The target is a metal-binding protein from Enterobacteriaceae, with this sequence: MKTGPLNESELEWLDDILTKYNTDHAILDVAELDGLLTAVLSSPQEIEPEQWLVAVWGGADYVPRWASEKEMTRFMNLAFSTYGRYRRASERIPGAV

The starting design is an antibody Fv with these heavy and light chains: VH: EVQLVESGGGLVQPGGSLRLSCAASGFSLIFSSMHWVRQAPGKGLEWVASIQIQSGSTSYADSVKGRFTISADTSKNTAYLQMNSLRAEDTAVYYCARYLREEDMYWGQGTLVTVSS VL: DIQMTQSPSSLSASVGDRVTITCRASQSIDDKLAWYQQKPGKAPKLLIYSADNLKSGVPSRFSGSRSGTDFTLTISSLQPEDFATYYCQQYYDLPWTFGQGTKVEIK

Structure prediction before any mutation:
């Protein structure tokens, strides 16, 4: 499992993917992905991964026709790694009295 | 919660046909690939077919090419395996699996297909 | 197709024993190897993904390692519930391929 921040190569790849599958409905780049995930984690209601994945692309109709299973899984790994890191950072440390 | 429920298994004669279903809940199929994997009684696991849902791209094991067809209906959040020209060696428990990323590989409970005269 | 050669095909062990199961891939698969546990009448249960990442909820006595195309599952201290059949799987390329399985039995 990737536990640290995405390195420069991983971020560049995500930007390339967001450009490759860009539409008028999708987020533009990694900075917007960061903003989206920050907003998701600031919500008083828990937002499930399906909901924010749809938001990345701007609707179910705009989810990419991935060129390969590897392309799909790499995107998902990097997106969920980013989400998981932000979620852990937003939580209080348990057990402090 | 992600759940996969296979159905449509049963007893069928050689040369017959059967359609298996894999109903998904808790997650839309559009984000993932769906795979069928089978296990003959007392034997190991054999990959059968896959579909990348959004692209429609399919792949098949050589042992089933031309006889089996994988498909999906996103409006029903369900994948299917159409099995034609069935043979005794197709007897197995058939599992569907949803693959999004390596730690999001979920398996159904399986459905038994028996091909016997 | 990528062949997965798993050994041994079966082994007998006692509760508390250290158990090691190996898989060799016929070509590079990066770290795209999973280990499964299967009990009779049940679907395979994922233990390890990406060669050495423990699936959430799986006991820490299970571990995975990689050296090139050689992969190892280790159970550090075998428990009664660990008597099962274990499979490796590569998911680097289609078709997915599995090792032949290792049945772990009570000695």

Residues are numbered sequentially along each chain, not by an antibody convention. All structures and binding effects here are computed, with no experimental measurements behind them.

The heavy chain makes most of the contact. In CDR-H1, Phe31 lies against the target's Glu50, Leu53, Val54, Val63 and Met76, while Ser33 and His35 hydrogen-bond to its Glu69. CDR-H2 follows the target loop from Val63 to Trp66, and CDR-H3 covers a helix from Glu69 to Phe80. The light chain reaches the target's Met1 and Lys70.

Trial 1 puts alanine in place of heavy Ser55, isoleucine in place of heavy Leu100 and arginine in place of light Tyr92. Relative to the running best, still the starting design, this greatly reduces predicted binding. Ser55 normally meets the target's Arg65, Leu100 rests on its Met76 and Phe80, and Tyr92 on its Lys70. The variant has no reliable pose. Arginine may repel Lys70, and isoleucine branches closer to the backbone than leucine, but no edit can be singled out.

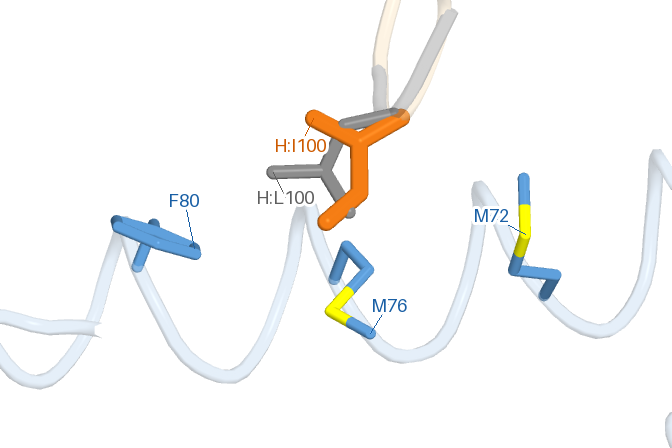
Isoleucine in place of heavy Leu100, overlaid on the earlier pose near target Met72, Met76 and Phe80, with the old side chain gray, the new one orange and target residues blue. These views use one predicted model apiece and draw its polar contacts as dashes; the text counts only contacts that most of the models share.

Trial 2 puts valine in place of heavy Ser32, threonine in place of heavy Tyr99 and glutamine in place of light Asp93. Should these be adopted, the target is expected to be held far more weakly. Ser32 only grazes the target's Met72, but Tyr99 lies across its Glu69 and Thr73, and Asp93 forms a salt bridge with its Lys70. No dependable pose emerges, perhaps because a broad ring and a charge pair go together.

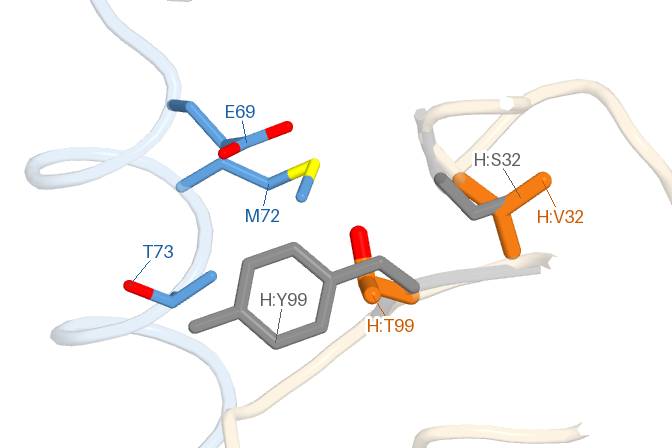
Threonine in place of heavy Tyr99 and valine in place of heavy Ser32, overlaid on the earlier pose near target Glu69, Met72 and Thr73.

Trial 3 puts arginine in place of heavy Glu102. This form is predicted to grip the target much less tightly. Glu102 merely brushes the target's Asn77, yet the variant cannot be placed with confidence. So faint a contact does not explain the loss, though reversing the charge beside heavy Arg101 might unsettle CDR-H3.

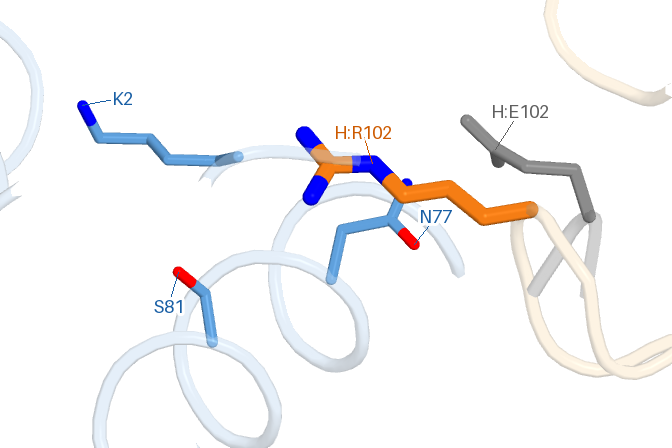
Arginine in place of heavy Glu102, overlaid on the earlier pose near target Lys2, Asn77 and Ser81.

Trial 4 edits the heavy chain, with alanine in place of Ser32, aspartate in place of Ser33 and arginine in place of Gln52. The modelled interaction suffers badly, and the pose becomes uncertain. Aspartate sets a negative charge where Ser33 hydrogen-bonds to the target's Glu69, and arginine lengthens a side chain already fitted against its Trp66 and Met72. Either could be costly, but the trial does not separate them.

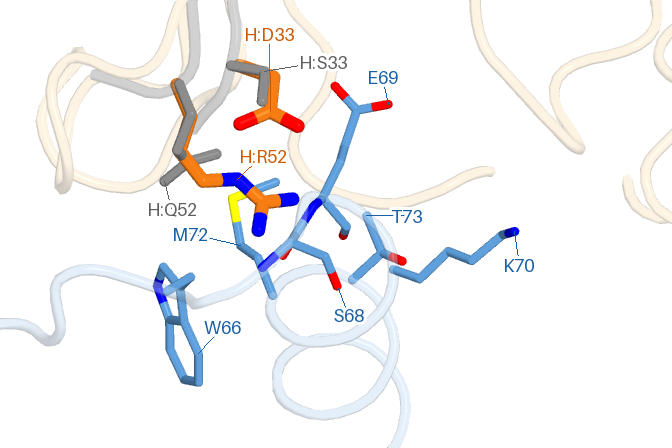
Arginine in place of heavy Gln52 and aspartate in place of heavy Ser33, overlaid on the earlier pose near target Trp66, Glu69 and Met72.

Trial 5 puts arginine in place of heavy Phe27, and the takeaway is that predicted binding deteriorates sharply. Phe27 rests against the target's Glu50, so a positive charge might seem a natural partner, but no trustworthy pose results. The ring probably supplies packing or loop support that a flexible, charged chain cannot.

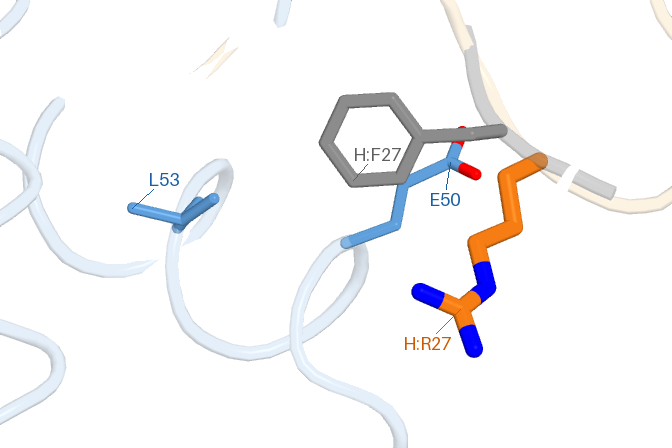
Arginine in place of heavy Phe27, overlaid on the earlier pose near target Glu50 and Leu53.

Trial 6 puts alanine in place of heavy Ser32, leucine in place of light Asn53 and arginine in place of light Tyr92. The combination greatly weakens computed affinity and leaves the pose unresolved. Leucine's side chain cannot reproduce Asn53's hydrogen bond to the backbone of the target's Met1. Arginine again approaches the target's Lys70, which makes it a suspect, though it is never tried alone.

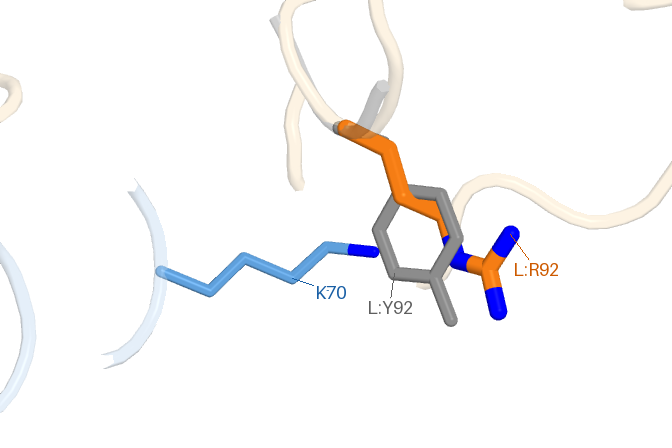
Arginine in place of light Tyr92, overlaid on the earlier pose beside target Lys70.

Trial 7 puts arginine in place of heavy Ser33. Its effect on predicted binding is a large reduction. Serine's short hydroxyl side chain bonds to the target's Glu69, whereas arginine yields no credible pose despite its complementary charge. The likely lesson is that an opposite charge helps only where there is room for it.

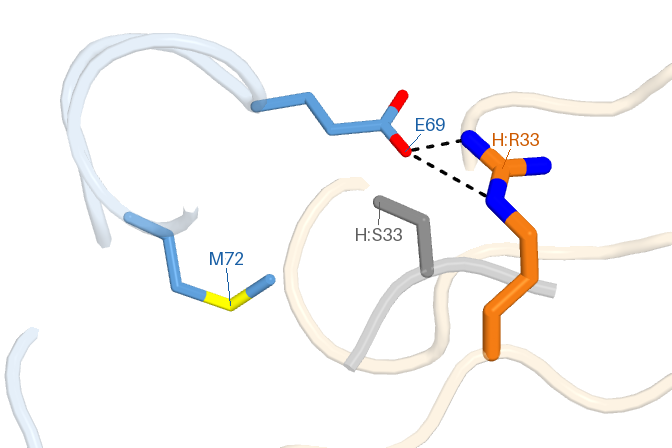
Arginine in place of heavy Ser33, with target Glu69 and Met72.

Trial 8 puts methionine in place of light Tyr49, a framework residue. With this edit, the target is expected to be held more weakly. Tyrosine just reaches the target's Met1, and methionine keeps no lasting contact. Heavy Glu103 now meets Met1 and heavy Gln54 gains a backbone hydrogen bond to the target's Arg65, but heavy Leu100 loses the target's Phe80. Tyr49 may therefore help position CDR-H3.

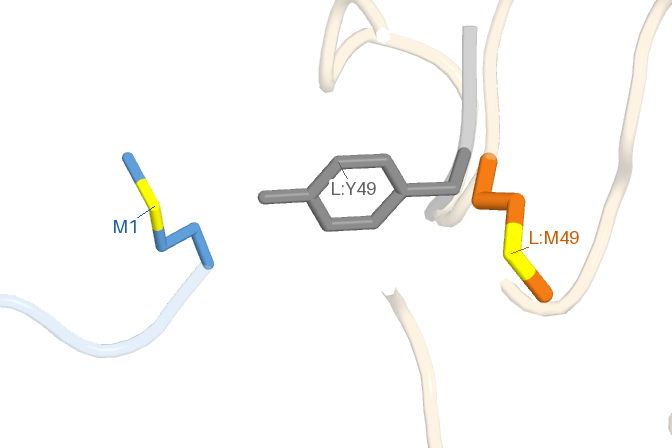
Methionine in place of light Tyr49, near target Met1.

Trial 9 puts glycine in place of heavy Phe27. This form grips the target far less tightly in the model. Glycine hardly reaches the target's Glu50, and the pose shifts. Heavy Ser28 and Phe31 also lose Glu50, and heavy Ser33 loses its hydrogen bond to the target's Glu69. New contacts, including a salt bridge from heavy Arg98 to Glu50, do not compensate. Together with the arginine result, this suggests that the ring keeps CDR-H1 seated.

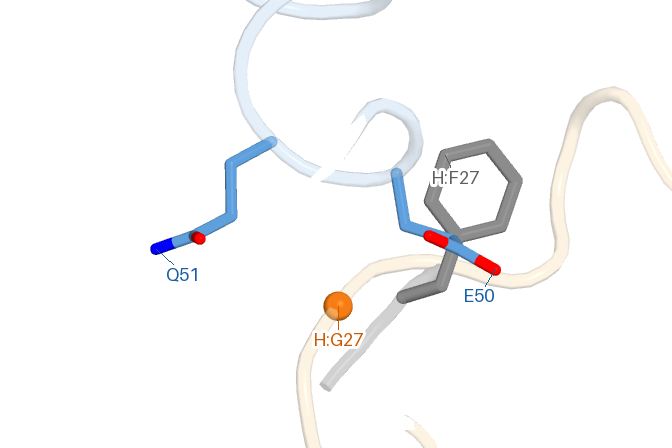
Glycine in place of heavy Phe27, near target Glu50 and Gln51, with the old binder overlaid on the new pose.

Trial 10 edits the heavy chain, with leucine in place of Ile30, serine in place of Gln54 and tyrosine in place of Arg101. The predicted interaction benefits, and this becomes the running best with all three edits carried forward. Leucine keeps the target's Ala60 and adds its Val63. Serine gives up glutamine's packing against the target's Pro64 and Arg65, and hydrogen-bonds to the backbone of Pro64 instead of Val63. Tyrosine covers the target's Met76, Asn77 and Phe80 as arginine does, but a ring plausibly suits that largely nonpolar patch better. The credit belongs to the set.

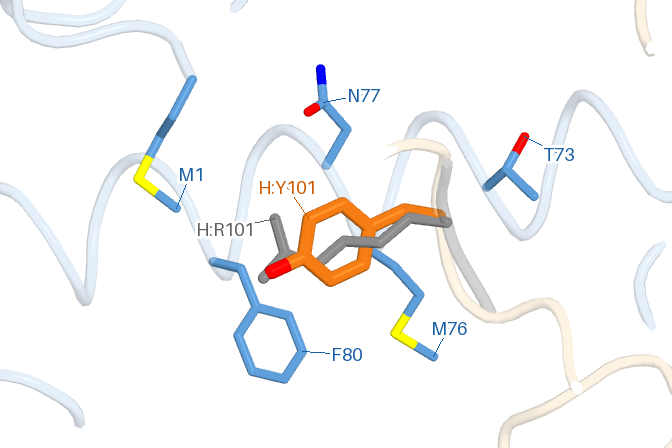
Tyrosine in place of heavy Arg101, with target Met76, Asn77 and Phe80.

Trial 11 puts leucine in place of heavy Ser32. Here predicted binding improves, and the edit joins the running best. Like serine, leucine only grazes the target's Met72, so the contacts do not account for the gain. It may steady the loop between heavy Phe31 and Ser33. Valine and alanine here appear only alongside other edits, so their own effects are unknown.

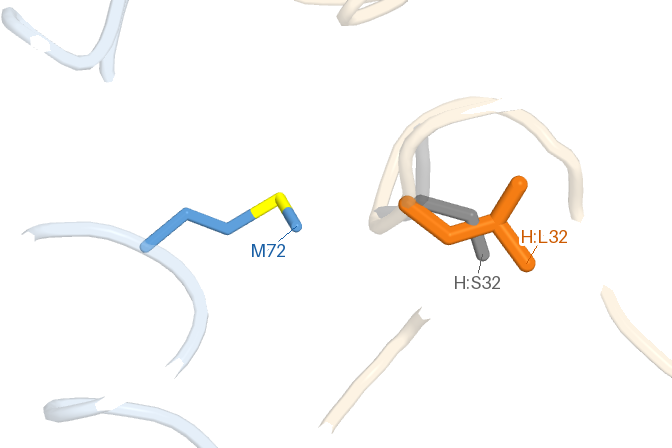
Leucine in place of heavy Ser32, near target Met72.

Trial 12 puts threonine in place of heavy Ser33, which greatly weakens computed affinity. Threonine keeps the hydrogen bond to the target's Glu69 and packs against it too. However, heavy His35 and Tyr99 both lose their hold on Glu69, and new contacts between heavy Glu102 and the target's Asn77 do not make up for it. Even one extra methyl group seems to crowd this site.

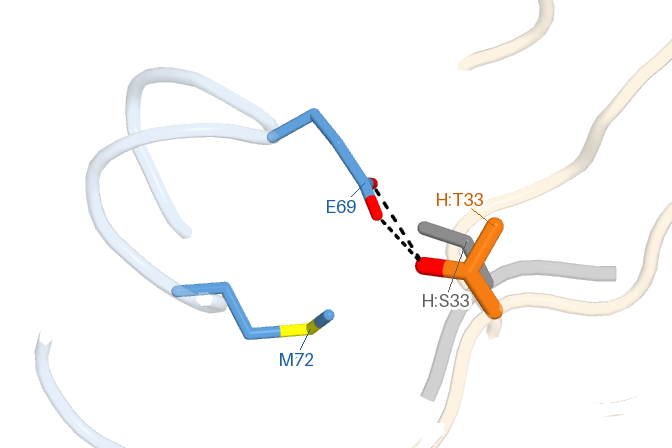
Threonine in place of heavy Ser33, with target Glu69 and Met72.

Trial 13 puts tyrosine in place of heavy Ser54, arginine in place of heavy Met105 and glutamate in place of light Tyr92. Predicted binding falls far below the running best, with no convincing pose. Ser54 bonds to the backbone of the target's Pro64, where a ring may not fit. Met105 has no stable target contact, so a charge there might disturb the antibody itself. Tyr92 bonds through its backbone to the target's Lys70, as glutamate in principle could.

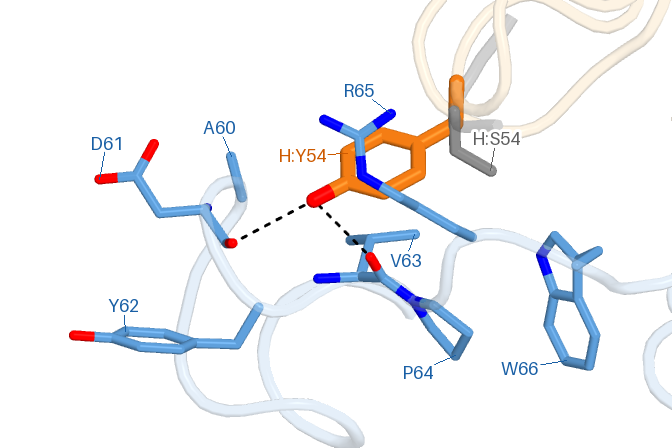
Tyrosine in place of heavy Ser54, beside the target stretch from Ala60 to Trp66.

Trial 14 puts asparagine in place of heavy Gln52. Should it be adopted, the modelled hold on the target is much weaker. In the running best, glutamine lies against the target's Trp66 and Met72 and hydrogen-bonds to the backbone of its Ser68. Asparagine has the same amide on a shorter chain and gives no settled pose, suggesting that reach matters.

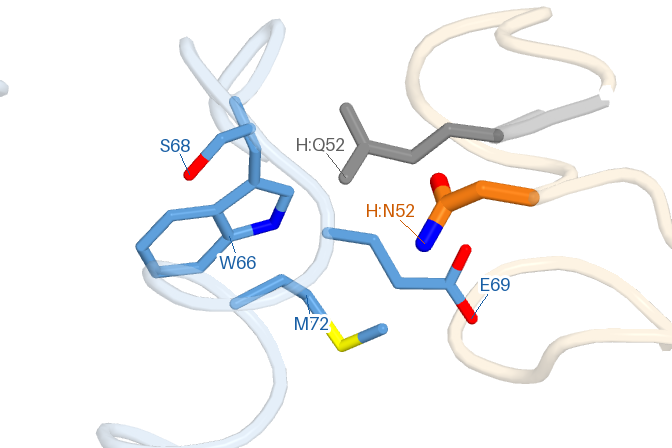
Asparagine in place of heavy Gln52, with target Trp66, Ser68 and Met72.

Trial 15 puts aspartate in place of heavy Tyr99. This form is predicted to grip far less tightly, and its placement is uncertain. The edit removes the ring covering the target's Glu69 and Thr73 and brings a negative charge near Glu69. Lost packing and repulsion probably both contribute.

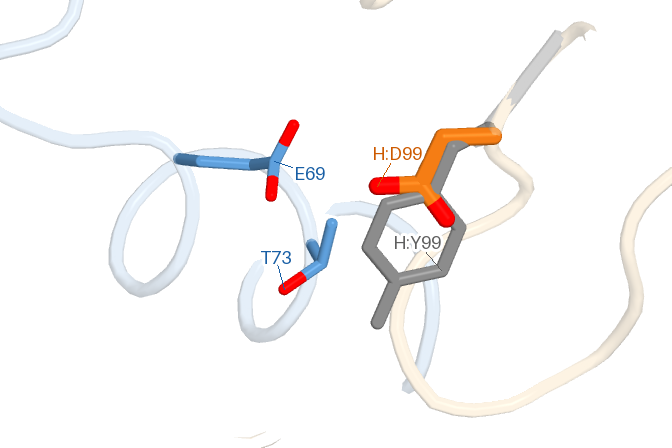
Aspartate in place of heavy Tyr99, overlaid on the earlier pose near target Glu69 and Thr73.

Trial 16 puts tryptophan in place of heavy Phe31, arginine in place of heavy Ser33 and isoleucine in place of light Tyr49. The computed interaction suffers severely, with no reliable pose. Tryptophan may overfill the target's hydrophobic patch around Leu53 and Val54, and isoleucine lacks the hydroxyl of Tyr49, which in the running best bonds to the backbone of the target's Met1. Yet arginine at heavy 33 is damaging alone in the starting design and could explain the whole result.

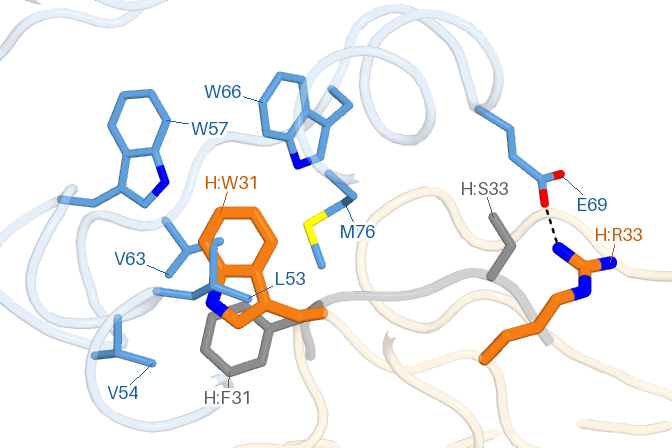
Tryptophan in place of heavy Phe31 and arginine in place of heavy Ser33, with target Leu53, Val54, Val63, Glu69 and Met76.

Trial 17 puts glutamate in place of light Tyr92. Predicted binding holds about steady, and the running best is unchanged. Glutamate keeps the backbone hydrogen bond to the target's Lys70 and adds a salt bridge to it. That may bring little because light Asp93 already pairs with this lysine. The result also points to the heavy edits as the trouble in trial 13.

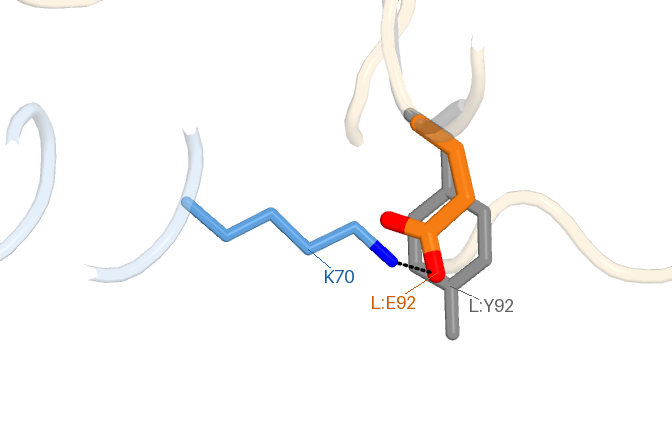
Glutamate in place of light Tyr92, with target Lys70.

Trial 18 edits the heavy chain, with isoleucine in place of Gln52, proline in place of Leu100 and leucine in place of Tyr101. Together they greatly weaken predicted affinity. Isoleucine meets the target's Trp66, Ser68 and Glu69 but loses Met72 and the hydrogen bond to Ser68. Proline keeps the target's Met76, trading its Phe80 for Met72 and Thr73. Leucine drops the target's Asn77, and heavy Phe27 comes away from its Glu50. The cost cannot be divided among the edits.

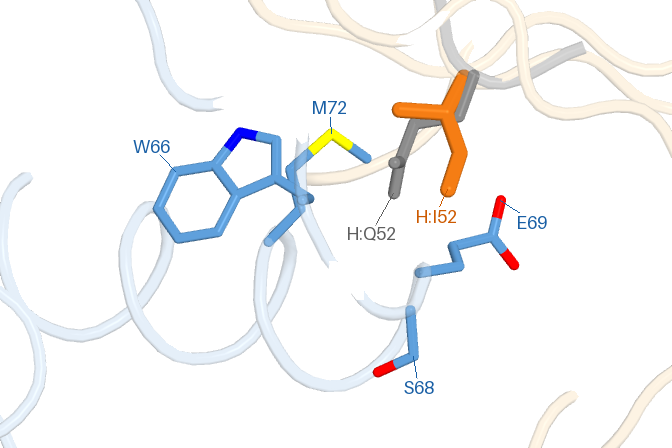
Isoleucine in place of heavy Gln52, with target Trp66, Ser68, Glu69 and Met72.

The overall best is the design from trial 11, carrying heavy Leu30, Leu32, Ser54 and Tyr101. It has a confidently modelled interface and is predicted to bind far better than the start. Its sequences are: VH: EVQLVESGGGLVQPGGSLRLSCAASGFSLLFLSMHWVRQAPGKGLEWVASIQISSGSTSYADSVKGRFTISADTSKNTAYLQMNSLRAEDTAVYYCARYLYEEDMYWGQGTLVTVSS VL: DIQMTQSPSSLSASVGDRVTITCRASQSIDDKLAWYQQKPGKAPKLLIYSADNLKSGVPSRFSGSRSGTDFTLTISSLQPEDFATYYCQQYYDLPWTFGQGTKVEIK

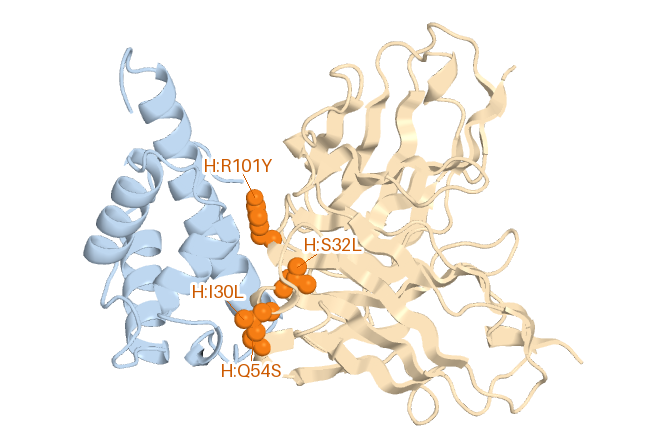
The final complex, with the target pale blue, the binder pale orange and side chains that differ from the start as orange spheres.

Against this target, the predictions favor nonpolar and aromatic side chains over the helical surfaces. Heavy Phe27 meets the target's Glu50, heavy Phe31 covers the patch around its Leu53 and Val54, and heavy Leu100 and Tyr101 cover its Met76 and Phe80. Leucine is favored at heavy 32 and, as part of a set, at heavy 30.

The polar sites appear to need a precise fit. The target's Glu69 is best served by heavy Ser33, His35 and Tyr99, and its neighboring loop by glutamine at heavy 52, with serine at heavy 54. On the light chain, Tyr49 is worth keeping and Asp93 pairs with the target's Lys70, while position 92 accepts tyrosine or glutamate. The predictions argue against enlarging heavy Ser33, shortening heavy Gln52, removing the rings at heavy 27 or 99, reversing the charge at heavy 102, and adding arginine merely because an acidic target residue lies nearby.